The target was the thiamine biosynthesis protein ThiS from Chloroflexota.

Target sequence: MQIQVVLHAVLREKLPPQARGRAVLTLPEGAALRDVLAQLNLDRHVTCAVNGRVQRDLSTPLRDGDEVHCFRAAGGGCLSL

Starting antibody Fv: VH: QVQLQESGPGLVKPSETLSLTCTVSGFSASIKSIHWVRQAPGKGLEWLGVISYGVPPEYNTPFTSRLTISVDTSKNQFSLKLSSVTAADTAVYYCARDQGLALDHWGQGTLVTVSS VL: EIVLTQSPDFQSVTPKEKVTITCRASQSVHRMLHWYQQKPDQSPKLLIKHANQLESGIPSRFSGSGSGTDFTLTINSLEAEDAATYYCQQSDPTELTFGQGTKLEIK

Predicted complex (target, then binder):
């Protein structure tokens, strides 16, 4: 499946500058939010929104074409949606 | 270069509080999670807990009553306090960085001996 | 608590041989299973993350496989410097656990 990922603030450093915080991930069918954190080397306390809804459970299943926004919720504040 | 360095007293008396510091460099303490792991002499690895700046720490269940983990982002330092220690707390203590849900960099470890 | 059971506990091995170490989880950890090498008097070193992803700087003779509950670390052509203790570790859920370790010694 193909997942659209948008990294915010300091998390953008996980991607080349030319990506401007955006990536498309190819994940196996049955992948969950944990697989996004793993593939992008994000730590466990990164907060993600799947299709505009914040999901704190890393077992949250993903579907082809889902859009995932990742940000730090603590110390730096939540990104306004 | 990512580096983590544990420091603290090597000898602690029974019933007292063990206090350790993990000083990090090559990344900011405000943007990464740090885990504490210990290893008794000749034994396996034991996870103690994890902290990120601005998030309540999470502790391994047996340690919830005795363990405090904290972070000082201005010093790029993480701290561990373990109260009411016994000989069973004698171990090498490590701090390690969370990266992609794995522990990608570890400090050298510091031996703490609990003895009279 | 998720229990990780490694097999074998100890193995005496000859250089150039293929070595296989297994790790079994008491419940599914999906692909969130990692392998570490620890040499005497050293800190653990990440070898493989997410079941099968070789960490940067680790020799290609190391590989990992598995998902769910059954995982394998393989050393395809053992070198003398690979004598160490190997640990599996899971990170699903947050309360991390380690296997008991597998010690490899050179014959």
């Amino acid at each position: 499946m193909q997942i659209q990922v948008v990294l915010h603030a300091v998390l953008r450093e996980k991607l080349p500058p030319q990506a401007r915080g955006r990536a498309v991930l190819t994940l196996p069918e049955g992948a969950a939010l944990r697989d996004v954190l793993a593939q992008l080397n994000l730590d466990r306390h990164v907060t993600c929104a799947v299709n505009g809804r914040v999901q704190r459970d890393l077992s949250t299943p993903l579907r082809d074409g889902d859009e995932v926004h990742c940000f730090r919720a603590a110390g730096g504040g939540c990104l306004s949606l | 270069q990512v580096q983590l360095q544990e420091s603290g007293p090597g000898l602690v008396k029974p019933s007292e509080t063990l206090s350790l510091t993990c000083t990090v460099s090559g990344f900011s303490a405000s943007i990464k999670s740090i885990h504490w792991v210990r290893q008794a002499p000749g034994k396996g690895l034991e996870w103690l807990g994890v902290i990120s700046y601005g998030v309540p720490p999470e502790y391994n269940t047996p340690f919830t009553s005795r363990l405090t983990i904290s972070v000082d982002t201005s010093k790029n330092q993480f701290s561990l306090k373990l109260s009411s220690v016994t000989a069973a707390d004698t171990a090498v203590y490590y701090c390690a960085r969370d990266q992609g849900l794995a522990l990608d960099h570890w400090g050298q470890g510091t031996l703490v001996t609990v003895s009279s | 608590e998720i229990v990780l059971t490694q097999s074998p506990d100890f193995q005496s091995v000859t250089p150039k041989e293929k070595v296989t170490i297994t790790c079994r989880a008491s419940q599914s950890v999906h692909r969130m299973l990692h392998w570490y090498q620890q040499k005497p008097d050293q800190s653990p070193k990440l070898l493989i993350k997410h079941a099968n992803q070789l960490e940067s700087g680790i020799p290609s003779r190391f590989s990992g496989s598995g998902s769910g509950t059954d995982f394998t670390l393989t050393i395809n052509s053992l070198e003398a410097e690979d004598a160490a203790t190997y640990y599996c570790q899971q990170s699903d859920p947050t309360e991390l656990t380690f296997g008991q370790g597998t010690k490899l010694e050179i014959k």

All structures and binding outcomes here were computed predictions, and none was measured experimentally.

The first round made the heavy-chain replacement I31D (numbering is sequential along each chain), which was predicted to be beneficial. In CDR-H1, Ile31 had rested against target Arg72, whereas Asp31 hydrogen-bonded to it through its own backbone. An acidic residue plausibly suited this positively charged neighbour better than a hydrophobic one. Although light-chain Arg31 lost its salt bridge with target Asp35, the variant became the working design.

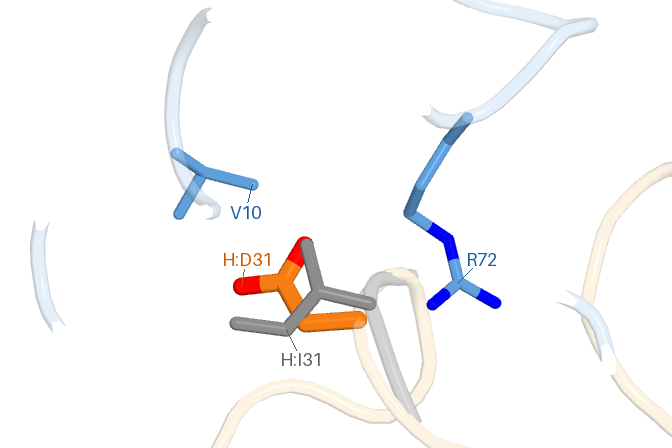
Heavy-chain I31D beside target Val10 and Arg72, with the old side chain in gray, the new one in orange and target residues in blue. In every panel, a dashed line is a polar contact in that particular model; the text counts only contacts that most of the models share.

Round two combined heavy-chain D31E and Q99S, and the pair was predicted to be beneficial. Glu31 kept the backbone hydrogen bond to target Arg72, despite lying near the like charge of target Glu13. In CDR-H3, Gln99 had hydrogen-bonded to target Lys14, while the shorter Ser99 bonded to the backbone of target Asn41. Neither replacement could be credited alone, and both entered the working design.

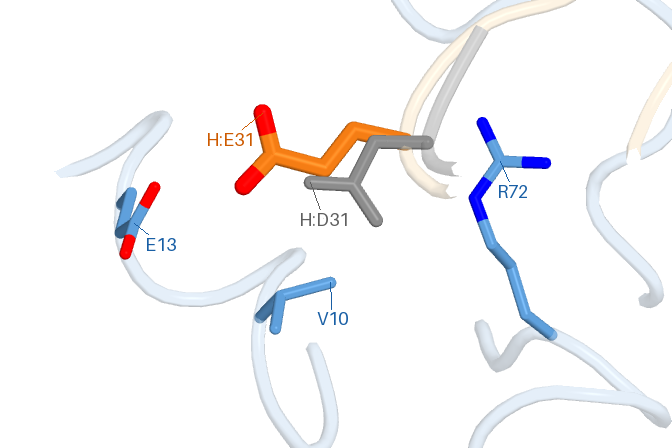
Heavy-chain D31E with target Val10, Glu13 and Arg72.

Heavy-chain D98R and light-chain R31F, tried together in round three, were predicted to be strongly deleterious. Asp98 in CDR-H3 had touched target Asp43 and formed a salt bridge with target Arg44, while Arg31 in CDR-L1 had no consistent contact. The variant could not be placed reliably on the target. Turning a salt bridge into a meeting of two arginines was a likely cause, though the phenylalanine may have contributed. Neither replacement was kept.

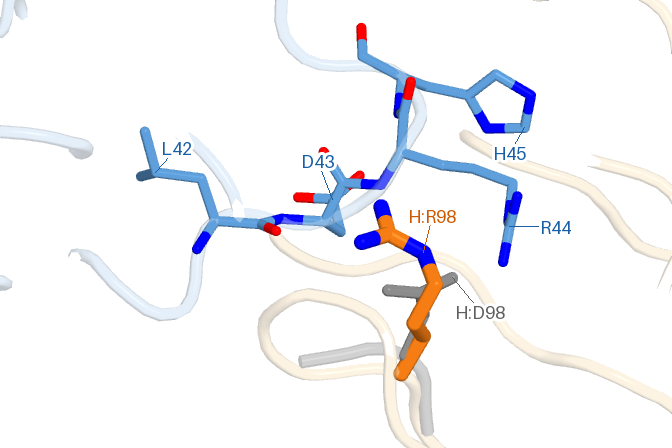
Heavy-chain D98R, superimposed on the working design's pose, with target Leu42, Asp43, Arg44 and His45.

In round four, heavy-chain V55N with light-chain K49A was predicted to be severely deleterious. Val55 in CDR-H2 had lain against target His45, and the framework residue Lys49 had hydrogen-bonded to target Asn41. Asparagine made the first position polar, and alanine removed the bonding group from the second. With no dependable model of the new complex and both changes made at once, the cause remained open. The pair was dropped.

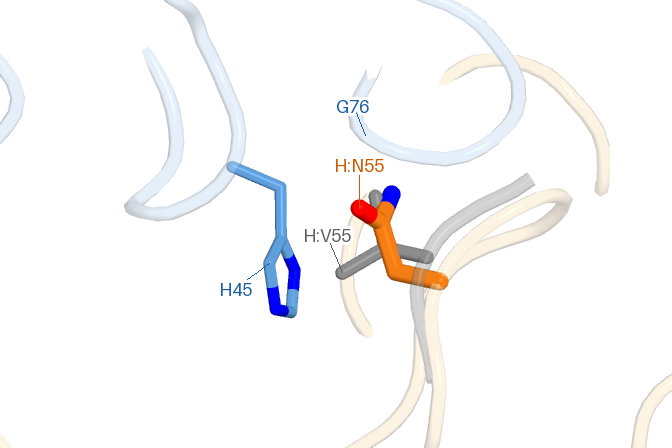
Heavy-chain V55N near target His45 and Gly76.

Round five tested light-chain H30Y, and the prediction was strongly deleterious. This CDR-L1 position leaned on target Arg34 as either histidine or tyrosine. Elsewhere, heavy-chain Tyr53 lost contact with target Ala74, and heavy-chain Ser99 lost its bond to the backbone of target Asn41. The larger ring may have shifted how the antibody sat, but the local contacts did not explain so large an effect. His30 stayed.

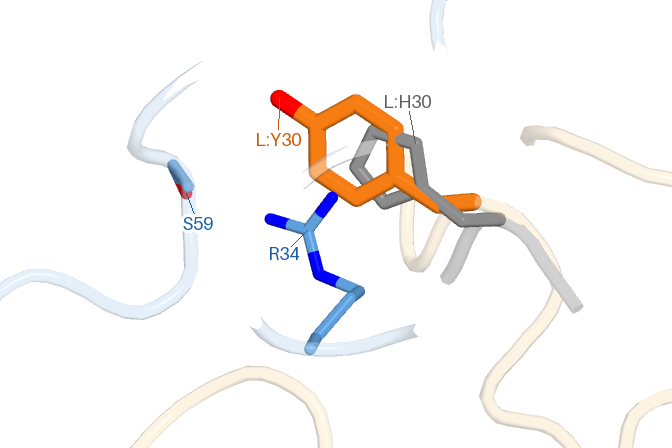
Light-chain H30Y with target Arg34 and Ser59.

Heavy-chain D98E followed in round six and was predicted to be deleterious. Glu98 preserved the salt bridge with target Arg44, and also pressed against that residue and hydrogen-bonded to its backbone. However, its charge now lay close to that of target Asp43, and heavy-chain Ser33, His35 and Tyr53 lost their packing against target Asp43, Arg44 and Ala74, respectively. Keeping the charge was apparently not enough when the side chain grew by a carbon, so Asp98 was retained.

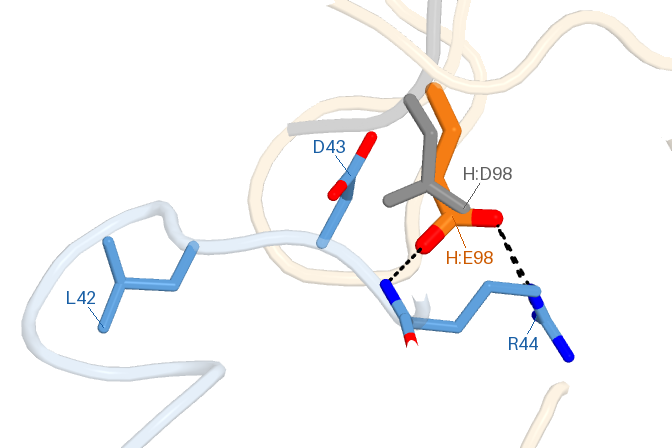
Heavy-chain D98E among target Leu42, Asp43 and Arg44.

For heavy-chain S52Q, in round seven, the predicted effect was highly deleterious. Like serine, Gln52 in CDR-H2 touched and hydrogen-bonded to target His45, and it added a bond to target Asp43. Its surroundings rearranged, however. Heavy-chain Glu31 lost its bond to target Arg72, heavy-chain Val50 left target Arg44, and heavy-chain Ser33 shifted its packing from target Asp43 to Arg44. Heavy-chain Asp98 also approached the like charge of target Asp43, while light-chain Arg31 met target Pro28. The longer side chain seemed to disturb more than its extra bond repaid, and it was set aside.

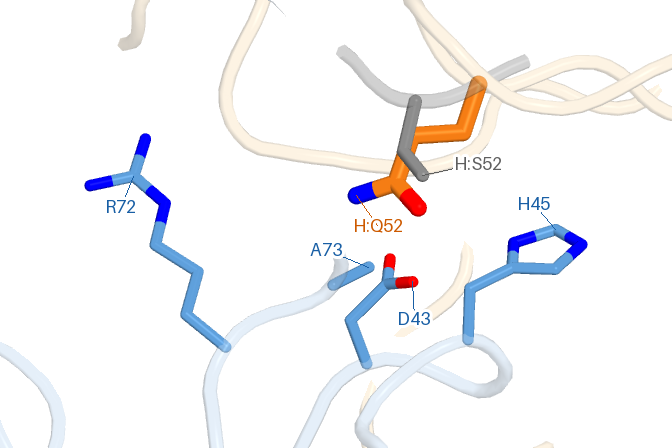
Heavy-chain S52Q with target Asp43, His45, Arg72 and Ala73.

Round eight introduced heavy-chain S33D, which was predicted to be strongly deleterious. Ser33 in CDR-H1 had nestled against target Asp43, bonding to it through both backbone and side chain, and had also hydrogen-bonded to target His45. No trustworthy binding arrangement emerged for Asp33. A carboxylate would probably repel target Asp43 and could not donate a hydrogen bond as the hydroxyl did. The working design was unchanged.

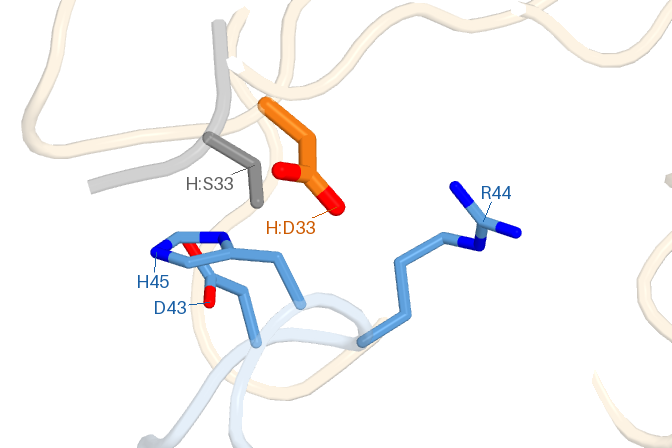
Heavy-chain S33D beside target Asp43, Arg44 and His45.

At the same position, round nine tried heavy-chain S33H, also predicted to be strongly deleterious. The complex was too uncertain to show what replaced serine's bonds to target Asp43 and His45. Because histidine can donate hydrogen bonds and carries no negative charge, the result suggested that size mattered here too. Serine was kept.

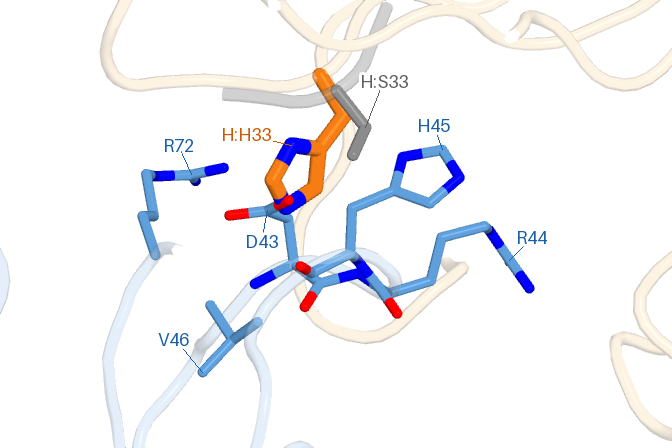
Heavy-chain S33H, overlaid on the working design's pose, with target Asp43, Arg44, His45, Val46 and Arg72.

Round ten paired heavy-chain G100A with light-chain H50F, a combination predicted to be severely deleterious. Gly100 in CDR-H3 had shared a backbone-to-backbone hydrogen bond with target Leu42, and His50 in CDR-L2 had sat against target Ala38. The variant found no convincing position on the target. Glycine allows close approaches and backbone shapes that even a methyl group can hinder, but the loss of histidine's polarity could also have mattered. Both replacements were discarded.

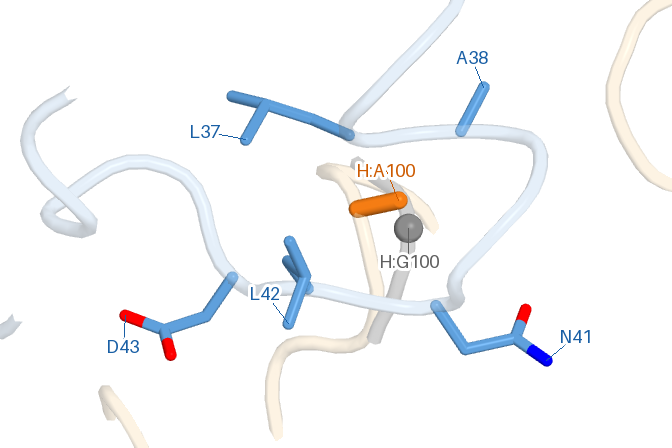
Heavy-chain G100A, placed on the working design's pose, with target Leu37, Ala38, Asn41, Leu42 and Asp43.

Light-chain D92K, the replacement in round eleven, was predicted to be strongly deleterious. Asp92 in CDR-L3 had lain against target Arg34 and formed a salt bridge with it. The contacts of Lys92 could not be modelled reliably, but reversing the charge presumably turned attraction to this helical arginine into repulsion. Asp92 remained.

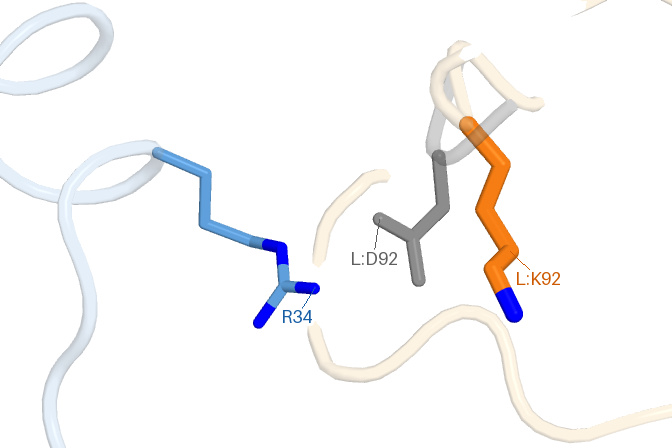
Light-chain D92K, superimposed on the working design's pose, beside target Arg34.

In round twelve, heavy-chain K32A was predicted to be beneficial. Lys32 in CDR-H1 had held its positive charge near target Lys14, whereas Ala32 only grazed target Asp43 and Arg72. Heavy-chain Ser33 lost its backbone bond to target Asp43, and heavy-chain Ser99 lost its bond to the backbone of target Asn41. Relief of repulsion probably outweighed these losses, illustrating how removing an unfavourable neighbour can help without adding a close contact. Ala32 joined the working design.

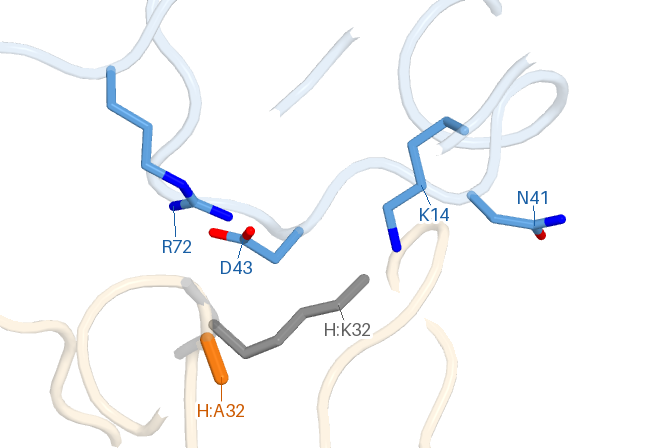
Heavy-chain K32A with target Lys14, Asn41, Asp43 and Arg72.

Round thirteen made light-chain P93R, and its predicted effect was neutral. Pro93 in CDR-L3 had no lasting contact with the target, and Arg93 merely brushed target Arg44. A hydrogen bond from heavy-chain Glu58 to target His45 disappeared without an evident net cost. The position seemed peripheral enough to tolerate a very different residue, but the working design kept proline.

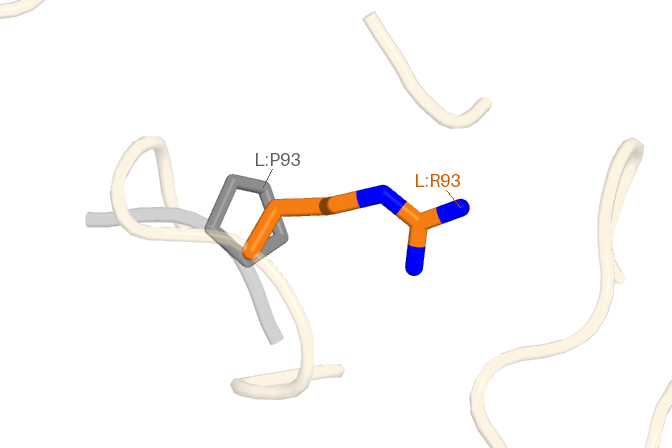
Light-chain P93R, with no target residue near enough to be drawn.

Heavy-chain D98Y came in round fourteen and was predicted to be highly deleterious. In the working design, Asp98 touched target Asp43 and Arg44, holding the latter by both a salt bridge and a hydrogen bond to its backbone. The tyrosine variant yielded no reliable complex and was dropped. Together with the arginine and glutamate variants, it suggested that this site favoured a side chain both negative and short.

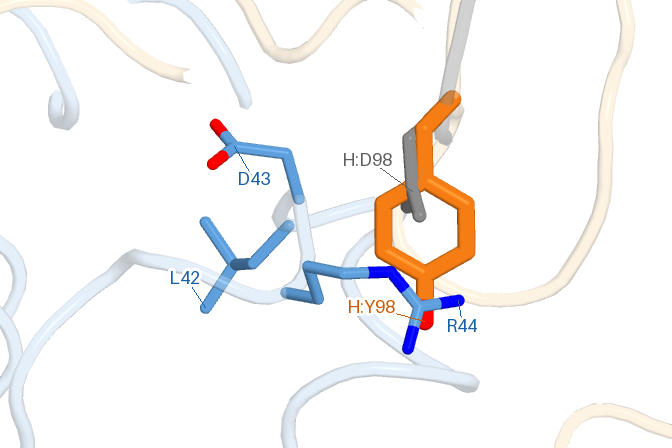
Heavy-chain D98Y, overlaid on the working design's pose, with target Leu42, Asp43 and Arg44.

Round fifteen tested light-chain H50L, which was predicted to be deleterious. Leucine met target Ala38 as histidine had. Light-chain Gln53 gained a hydrogen bond to target Gln39, and packing against target Arg34 passed from light-chain His30 to light-chain Asp92. These exchanges offered no clear explanation for the decline, and His50 was retained.

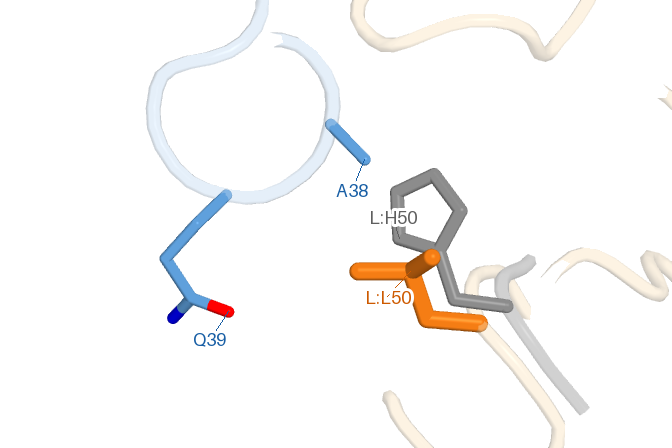
Light-chain H50L next to target Ala38 and Gln39.

In round sixteen, heavy-chain S33N and light-chain M32A together were predicted to be strongly deleterious. Ser33 had hydrogen-bonded to target Asp43 and His45, while Met32 in CDR-L1 had spanned target Arg34 and Ala38. The variant's placement was too uncertain to interpret. Asparagine may have crowded the serine site, and alanine may have left a gap against the helix, but their effects could not be separated. Neither was carried forward.

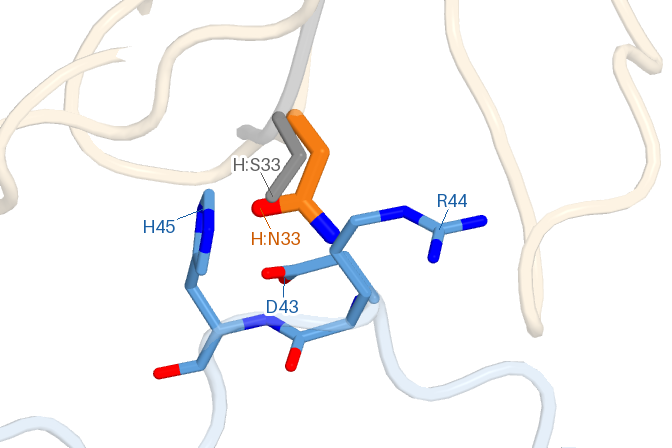
Heavy-chain S33N, placed on the working design's pose, with target Asp43, Arg44 and His45.

The best design overall was the working design from round twelve, which differed from the start by heavy-chain I31E, K32A and Q99S. Its predicted binding was far better than that of the starting antibody, and its interface was modelled with moderate confidence.

Final sequence: VH: QVQLQESGPGLVKPSETLSLTCTVSGFSASEASIHWVRQAPGKGLEWLGVISYGVPPEYNTPFTSRLTISVDTSKNQFSLKLSSVTAADTAVYYCARDSGLALDHWGQGTLVTVSS VL: EIVLTQSPDFQSVTPKEKVTITCRASQSVHRMLHWYQQKPDQSPKLLIKHANQLESGIPSRFSGSGSGTDFTLTINSLEAEDAATYYCQQSDPTELTFGQGTKLEIK

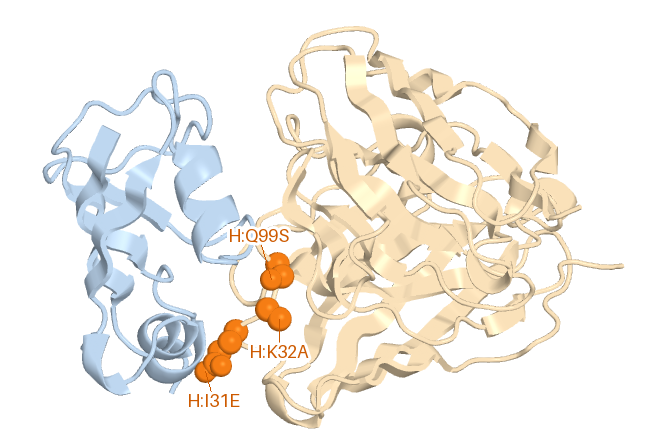
The whole final complex, with the target in pale blue, the antibody in pale orange and the side chains that differ from the start as orange spheres.

The predictions favoured a binder that fitted compact residues against the target loop from Asn41 to His45. On the heavy chain, that meant a short acid at position 98 for target Arg44, and small hydroxyl side chains at position 33 for target Asp43 and His45 and at position 52 for target His45. Heavy-chain His35, Val50 and Leu101 supplied packing around target Arg44. Nearby, the preferred heavy chain had an acidic residue at position 31, beside target Arg72, and a small uncharged one at position 32.

Along the target helix, the predictions favoured light-chain Asp92 and His30 against target Arg34, and light-chain His50 against target Ala38. Heavy-chain Val55 and Gly100 and light-chain Met32 and Lys49 also looked worth preserving, although they were replaced only in pairs. The changes to avoid were reversing the charge of either salt-bridging aspartate, placing a positive charge near target Lys14, and enlarging heavy-chain positions 33, 52 or 98 or light-chain position 30, even when the larger residue offered an extra hydrogen bond.